User: The target is a helix-turn-helix protein from Roseiarcus fermentans: MAVLEPLLTEDDAARVLNVSKGTLRNWRSQGKGPPVSRIGSAVRYDPGQLREYVSVRTRFAIGREKIA

The starting design is a 93-residue minibinder: SEVKRKELIDEALKEILAEIKEIAKGPDSGKKIYTVHLKDFLADLGLLTKEEKKQFDEIAADAKKFPELYDLVKKIRARHRKELAEAKKAESQ

Modelled complex:
């Protein structure tokens, strides 16, 4: 049985990704950045999806270096 | 060289096609995350038409469309391989 991890606030997600909240908001408005969950009006981030986002970003950073 | 760069791109596209098959087995959030990053990667390389950018956006917005991504990238690779062949021909002149 899996235990649910607490969802992260925008503040926490920005801290984990080491970006500003403004950056996170801009990504959301552009349709990019990590997936968001909305609980009522609150914006939340799933830690597992955040880890996956970083992993995929790293994969393509490596791809860019190979081609550069 | 232009030919070498195009060969590296072709190899990346081959790897991407294999990865798409693996992502298809996983959760829907992973499909969206991958599709968005892939769009940016291919766009930065100059490999996407305006219509293809729209197709990426549609696929990213709806996980049920993820199966369409494989065929889309396969089409992009086919186009790239034609350009690679032309580049090889031009270099040999």
């Amino acid at each position: 049985m899996a235990v649910l991890e607490p969802l992260l606030t925008e503040d926490d997600a920005a801290r984990v990704l080491n970006v500003s909240k403004g950056t996170l908001r801009n990504w959301r408005s552009q349709g990019k950045g990590p997936p968001v969950s909305r609980i009522g009006s609150a914006v939340r981030y799933d830690p597992g999806q955040l880890r996956e986002y970083v992993s995929v970003r790293t994969r393509f950073a490596i791809g860019r270096e190979k081609i550069a | 060289s232009e030919v070498k760069r195009k060969e590296l791109i072709d190899e990346a596209l081959k790897e991407i096609l294999a990865e798409i098959k693996e992502i298809a087995k996983g959760p829907d959030s992973g499909k969206k995350i991958y599709t968005v990053h892939l769009k940016d990667f291919l766009a930065d390389l100059g490999l996407l038409t305006k219509e293809e950018k729209k197709q990426f956006d549609e696929i990213a917005a709806d996980a049920k469309k993820f199966p369409e991504l494989y065929d889309l990238v396969k089409k992009i690779r086919a186009r790239h391989r034609k350009e690679l062949a032309e580049a090889k021909k031009a270099e040999s002149q």

How does it sit?

Advisor: All structures and binding effects here are computed, not measured. The binder's second helix lies along the target, with Ile33 against target Pro35, Glu52, Tyr53 and Val56. Binder Tyr34, His37, Leu38 and Phe41 gather around target Phe60, joined by Ile16 from the first helix. Binder Leu8, Ile9 and Leu45 meet target Ile67. Salt bridges link binder Glu15 and Glu19 to target Arg59, and binder Asp44 to target Arg64.

Each variant is built on and compared with the reference, the best design so far.

User: What do the binder substitutions R5I, L8N and L38I do?

Advisor: Arg5 grazes target Ile67, Leu8 packs against it, and Leu38 meets target Phe60. Predicted affinity is much lower, and no reliable pose emerges. Polar asparagine may suit Ile67 poorly, though any of the substitutions could be responsible.

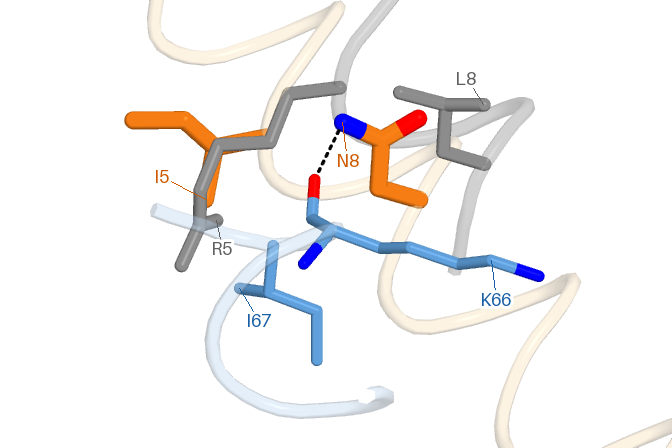
L8N and R5I near target Lys66 and Ile67, with old side chains gray, new ones orange and target residues blue. These views use one predicted model apiece and draw its polar contacts as dashes; a bond that most other predictions lack is treated as absent in the text.

User: And I9V with L38E?

Advisor: Ile9 rests on target Ile67, and Leu38 on target Phe60. Predicted affinity decreases sharply, leaving the binding mode uncertain. Burying a charge against a phenyl ring is probably costly, and valine also offers less surface.

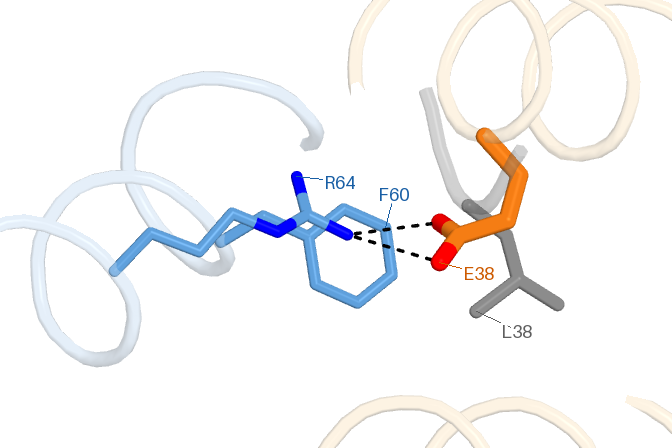
L38E beside target Phe60 and Arg64.

User: What about L38A alone?

Advisor: This isolates the leucine on target Phe60. Predicted affinity is lower. Ala38 still reaches the ring, but a methyl group presumably fills the space less well than leucine does.

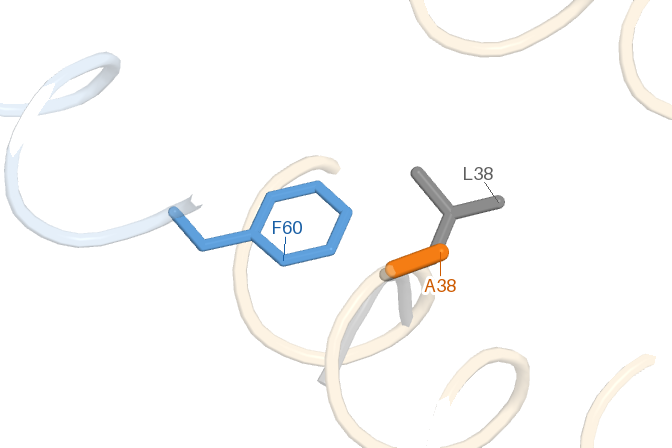
L38A beside target Phe60.

User: How do E19R, D40R and L45K fare?

Advisor: Glu19 packs and pairs with target Arg59, Asp40 brushes target Lys32 and Arg64, and Leu45 covers target Ile67. This variant has far lower predicted affinity and no dependable placement. It adds positive charge facing an already basic surface, so repulsion is a likely cause.

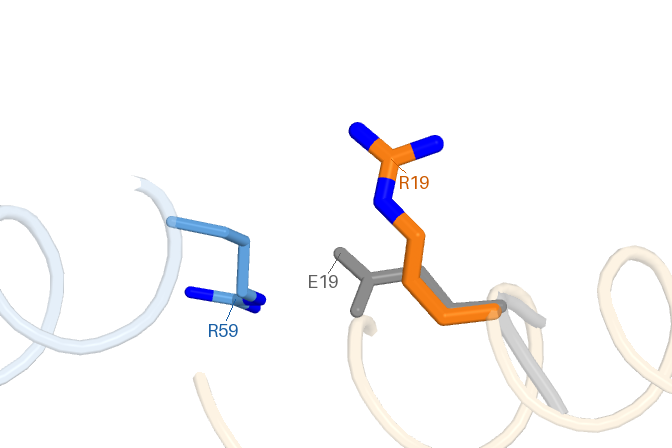
E19R near target Arg59, with the variant laid onto the reference pose.

User: Take I33F with L45M.

Advisor: Ile33 sits among target Pro35, Glu52, Tyr53 and Val56, while Leu45 touches target Ile67. Predicted affinity decreases. Phe33 loses Val56, and binder Val36 loses target Lys32, although Met45 keeps Ile67 and adds target Arg64. The ring may fit awkwardly and shift its neighbors, but methionine's share is unknown.

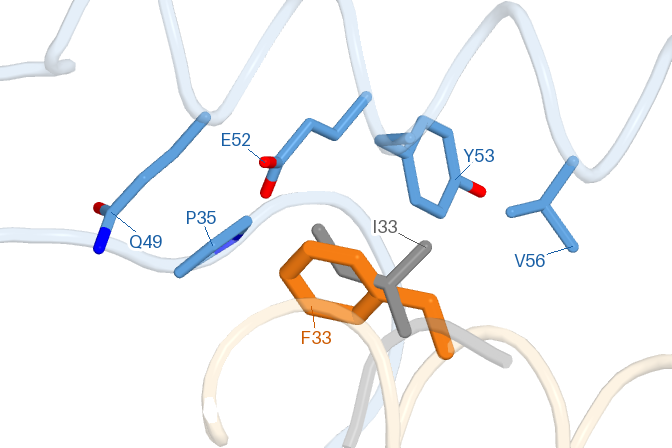
I33F among target Pro35, Glu52, Tyr53 and Val56.

User: What happens with I16M, V36Y and L38V?

Advisor: Ile16 and Leu38 flank target Phe60, and Val36 leans on target Lys32. The result is a large decrease in predicted affinity, without a trustworthy pose. Reshaping two partners of Phe60 could spoil its seat, or tyrosine could crowd Lys32.

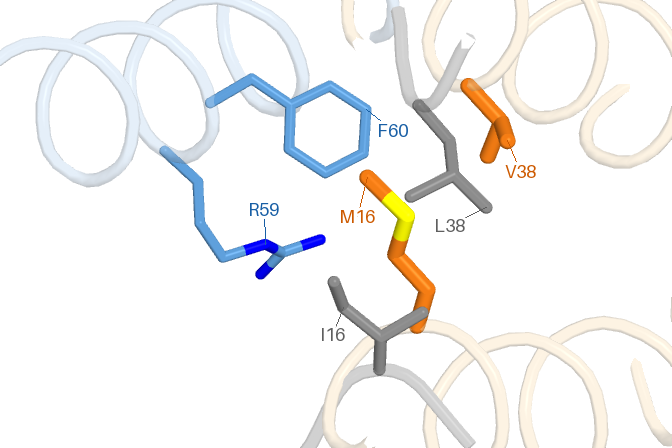
I16M and L38V near target Arg59 and Phe60.

User: And E19W, S29T and I33Y?

Advisor: Glu19 pairs with target Arg59, Ser29 touches target Gln49, and Ile33 occupies the patch by target Tyr53 and Val56. Predicted affinity is far lower, and the complex is poorly defined. Losing a salt bridge and forcing a ring into that patch are both plausible causes.

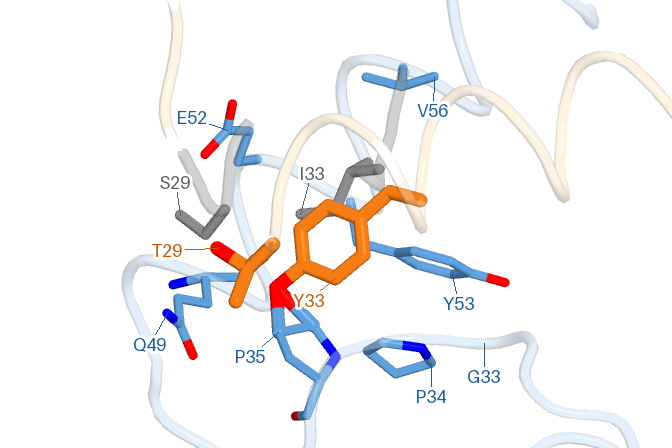
I33Y and S29T near target Pro35, Gln49, Tyr53 and Val56.

User: What does G30P with I33T give?

Advisor: Gly30 hardly reaches target Glu52, which Ile33 contacts along with target Pro35, Tyr53 and Val56. Predicted affinity is essentially unchanged, so the reference stays. Thr33 keeps only Tyr53 and Val56, but Pro30 packs on Glu52, and binder Ser29 gains a hydrogen bond to it. Gains and losses may cancel.

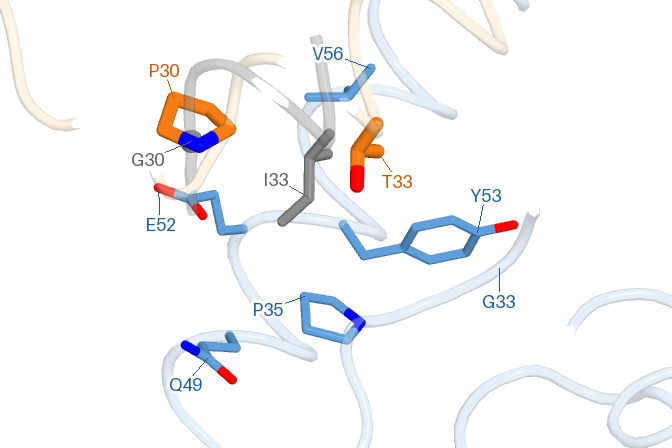
I33T and G30P near target Pro35, Glu52, Tyr53 and Val56.

User: How about D40I, D44G and L45W?

Advisor: Asp40 skims target Lys32 and Arg64, Asp44 forms a salt bridge with Arg64, and Leu45 meets target Ile67. Predicted affinity decreases greatly, and no convincing pose remains. Two acids disappear from beside basic residues, glycine may loosen the helix, and tryptophan may be too large.

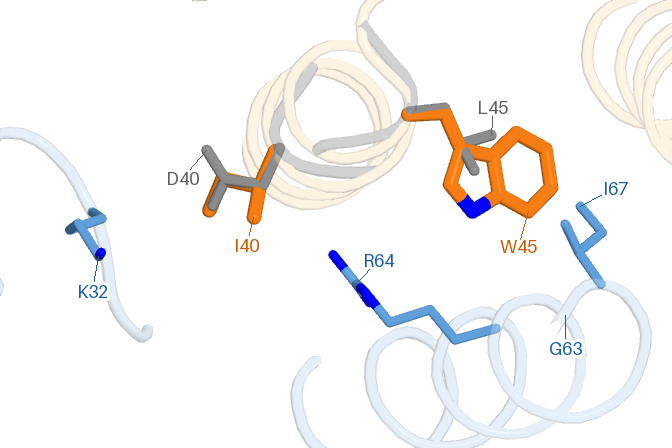
L45W and D40I near target Lys32, Arg64 and Ile67, with the variant laid onto the reference pose.

User: And L8V with F41P?

Advisor: Leu8 touches target Ile67, and Phe41 spans target Phe60, Gly63, Arg64 and Ile67. Together the substitutions leave predicted affinity much lower and the docking unresolved. Proline removes a broad ring and a backbone hydrogen-bond donor within the helix, making it the likelier cause.

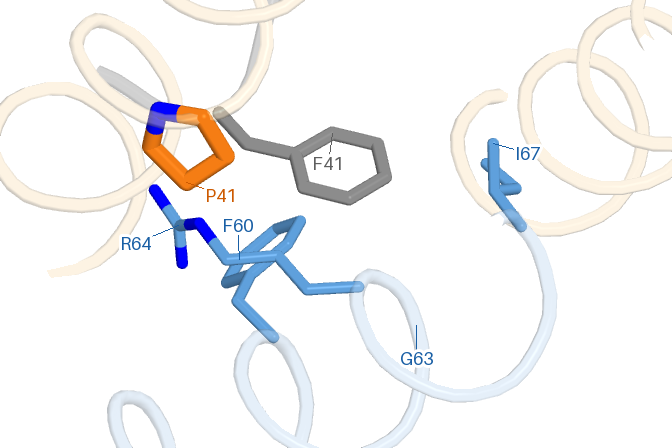
F41P near target Phe60, Gly63, Arg64 and Ile67, with the variant laid onto the reference pose.

User: What about G30S alone?

Advisor: Gly30 has only a glancing contact with target Glu52. Predicted affinity increases, and this variant becomes the reference. Ser30 hydrogen-bonds to Glu52, and binder His37 gains a hydrogen bond to the backbone of target Tyr53. A small hydroxyl seems to give the carboxylate a partner without crowding it.

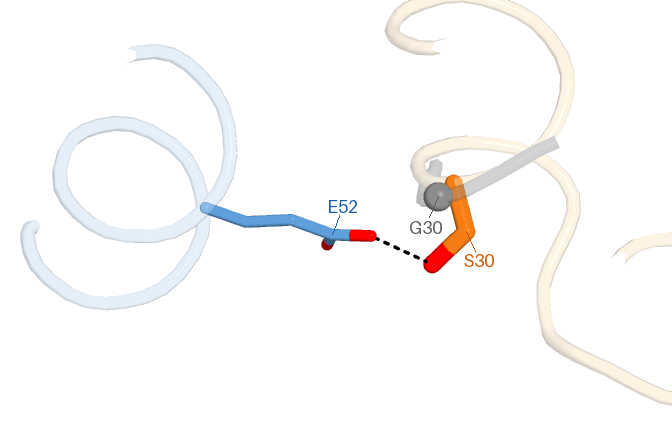
G30S beside target Glu52.

User: What follows from E19Q, Y34I and L45Y?

Advisor: Glu19 pairs with target Arg59, Tyr34 lies on target Phe60, and Leu45 on target Ile67. Predicted affinity is far lower than with G30S alone, and the pose is unreliable. The lost charge, the lost ring at 34 and the added bulk at 45 could each contribute.

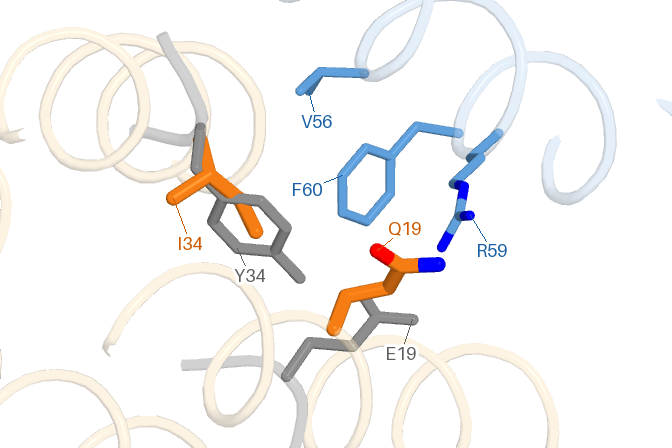
Y34I and E19Q near target Val56, Arg59 and Phe60.

User: And I9F, E19D and K32Y?

Advisor: Ile9 contacts target Ile67, Glu19 pairs with target Arg59, and the binder's Lys32 just brushes target Gly31. Predicted affinity is higher, so all three substitutions carry forward. Phe9 and Asp19 keep those partners. Tyr32 packs on target Pro35 and hydrogen-bonds to the backbone of target Lys32 and Gly33. Meanwhile, binder Glu15 loses target Arg59, and binder Phe41 loses target Gly63. The new hold on the loop may outweigh those losses, though tyrosine is not tested alone.

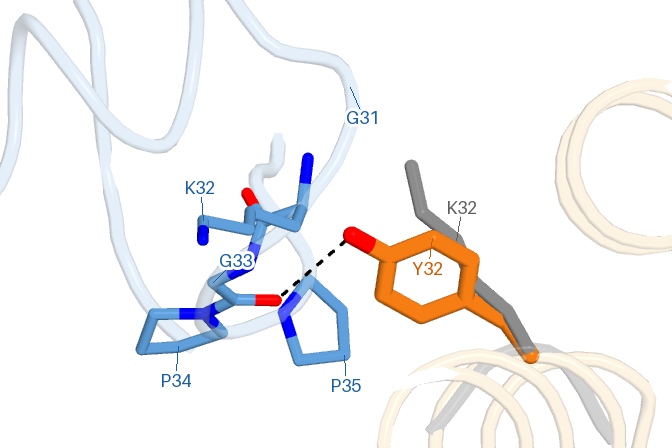
K32Y beside the target loop from Gly31 to Pro35.

User: How do L38V, F41W and D44E compare?

Advisor: Leu38 and Phe41 contact target Phe60, while Phe41 and Asp44 engage target Arg64. Predicted affinity decreases steeply, with no credible pose. Each substitution keeps the general chemistry but changes size, suggesting that shape matters here.

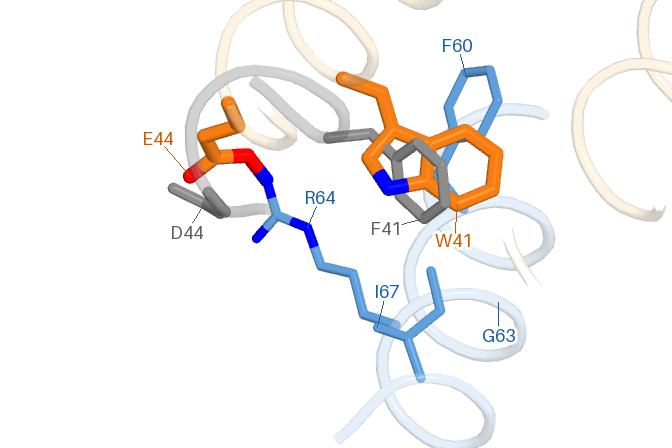
F41W and D44E near target Phe60, Gly63, Arg64 and Ile67.

User: What about Y32K with I33W?

Advisor: Tyr32 holds the target loop, and Ile33 sits by target Pro35, Glu52, Tyr53 and Val56. Predicted affinity is much lower, and the binder has no clear placement. Earlier references dock with lysine at 32, so tryptophan's bulk is the stronger suspect.

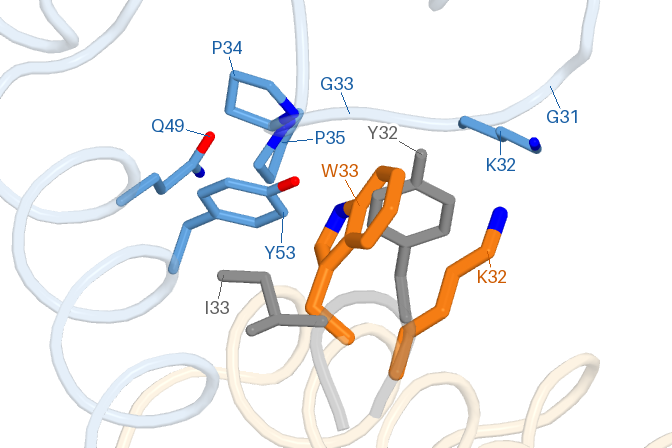
I33W and Y32K near target Gly33, Pro35 and Tyr53.

User: And L8I, Y32P and F41L?

Advisor: Leu8 meets target Ile67, Tyr32 binds the target loop's backbone and Pro35, and Phe41 touches target Phe60 and Arg64. There is a large decrease in predicted affinity, and the arrangement is uncertain. Proline lacks tyrosine's hydroxyl and may distort the helix, while leucine covers less than phenylalanine.

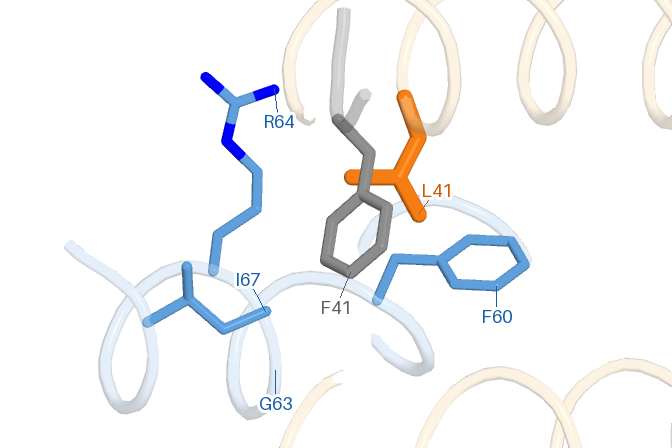
F41L near target Phe60, Gly63, Arg64 and Ile67.

User: What do H37F and Y70V do?

Advisor: His37 packs against target Tyr53, Val56, Arg57 and Phe60, and hydrogen-bonds to the backbone of Tyr53. Tyr70, in the binder's fourth helix, has no persistent target contact. Predicted affinity increases, making this the reference. Phe37 keeps the packing without the hydrogen bond, and binder Phe41 regains target Gly63 and Ile67. A nonpolar ring probably suits this largely hydrophobic site. Val70 also stays clear of the target, though an indirect effect is possible.

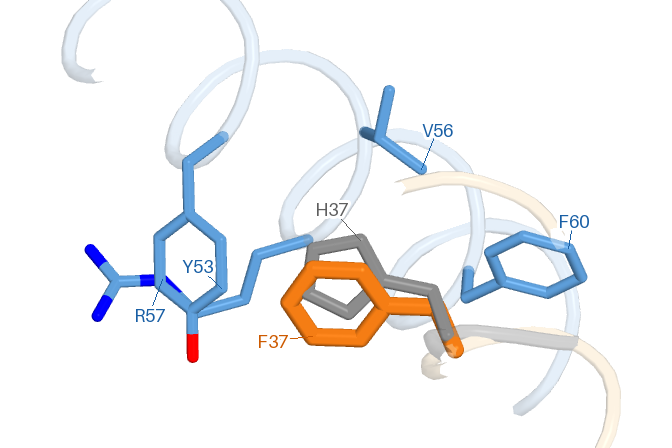
H37F among target Tyr53, Val56, Arg57 and Phe60.

User: And S29E with Y32V?

Advisor: Ser29 touches target Gln49. Tyr32 hydrogen-bonds to the target loop and packs on its Lys32 and Pro35. The pair gives far lower predicted affinity and no settled pose. Valine cannot make tyrosine's hydrogen bonds, and glutamate may be repelled by nearby target Glu52.

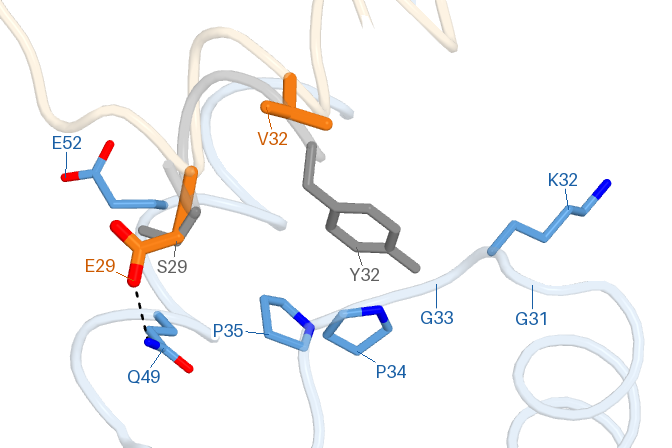
Y32V and S29E near target Lys32, Pro35, Gln49 and Glu52.

User: Which design is best overall?

Advisor: It is the one carrying I9F, E19D, G30S, K32Y, H37F and Y70V, with a confidently modelled interface and much higher predicted affinity than the start.

Its sequence is: SEVKRKELFDEALKEILADIKEIAKGPDSSKYIYTVFLKDFLADLGLLTKEEKKQFDEIAADAKKFPELVDLVKKIRARHRKELAEAKKAESQ

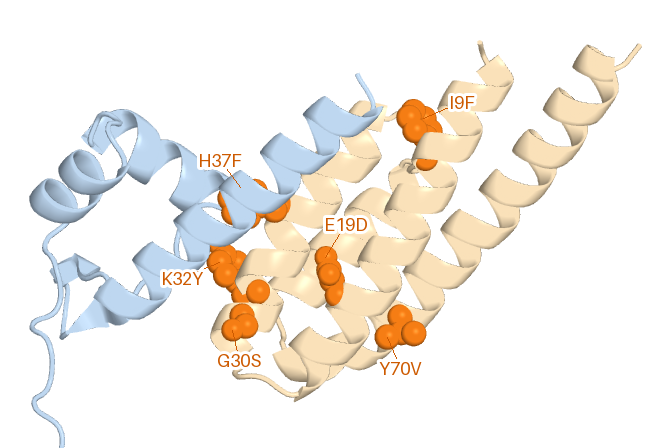
The final complex, with the target pale blue, the binder pale orange and side chains that differ from the start as orange spheres.

User: What does this target want from a binder?

Advisor: The predictions favor a closely fitted nonpolar center: binder Tyr34, Phe37, Leu38 and Phe41 around target Phe60, with Ile33 by target Tyr53 and Val56. Binder Leu8, Phe9 and Leu45 extend that surface over target Ile67.

Around it, they favor matched polar partners: acids at binder positions 19 and 44 for target Arg59 and Arg64, serine at 30 for target Glu52, and tyrosine at 32 for the loop's backbone and Pro35.

They disfavor aromatic rings at 33, where threonine is tolerated alongside Pro30, as well as replacing Leu38 or Phe41 and adding positive charge opposite the arginines. Only G30S and L38A are tested singly, so the other preferences are inferred from combined substitutions.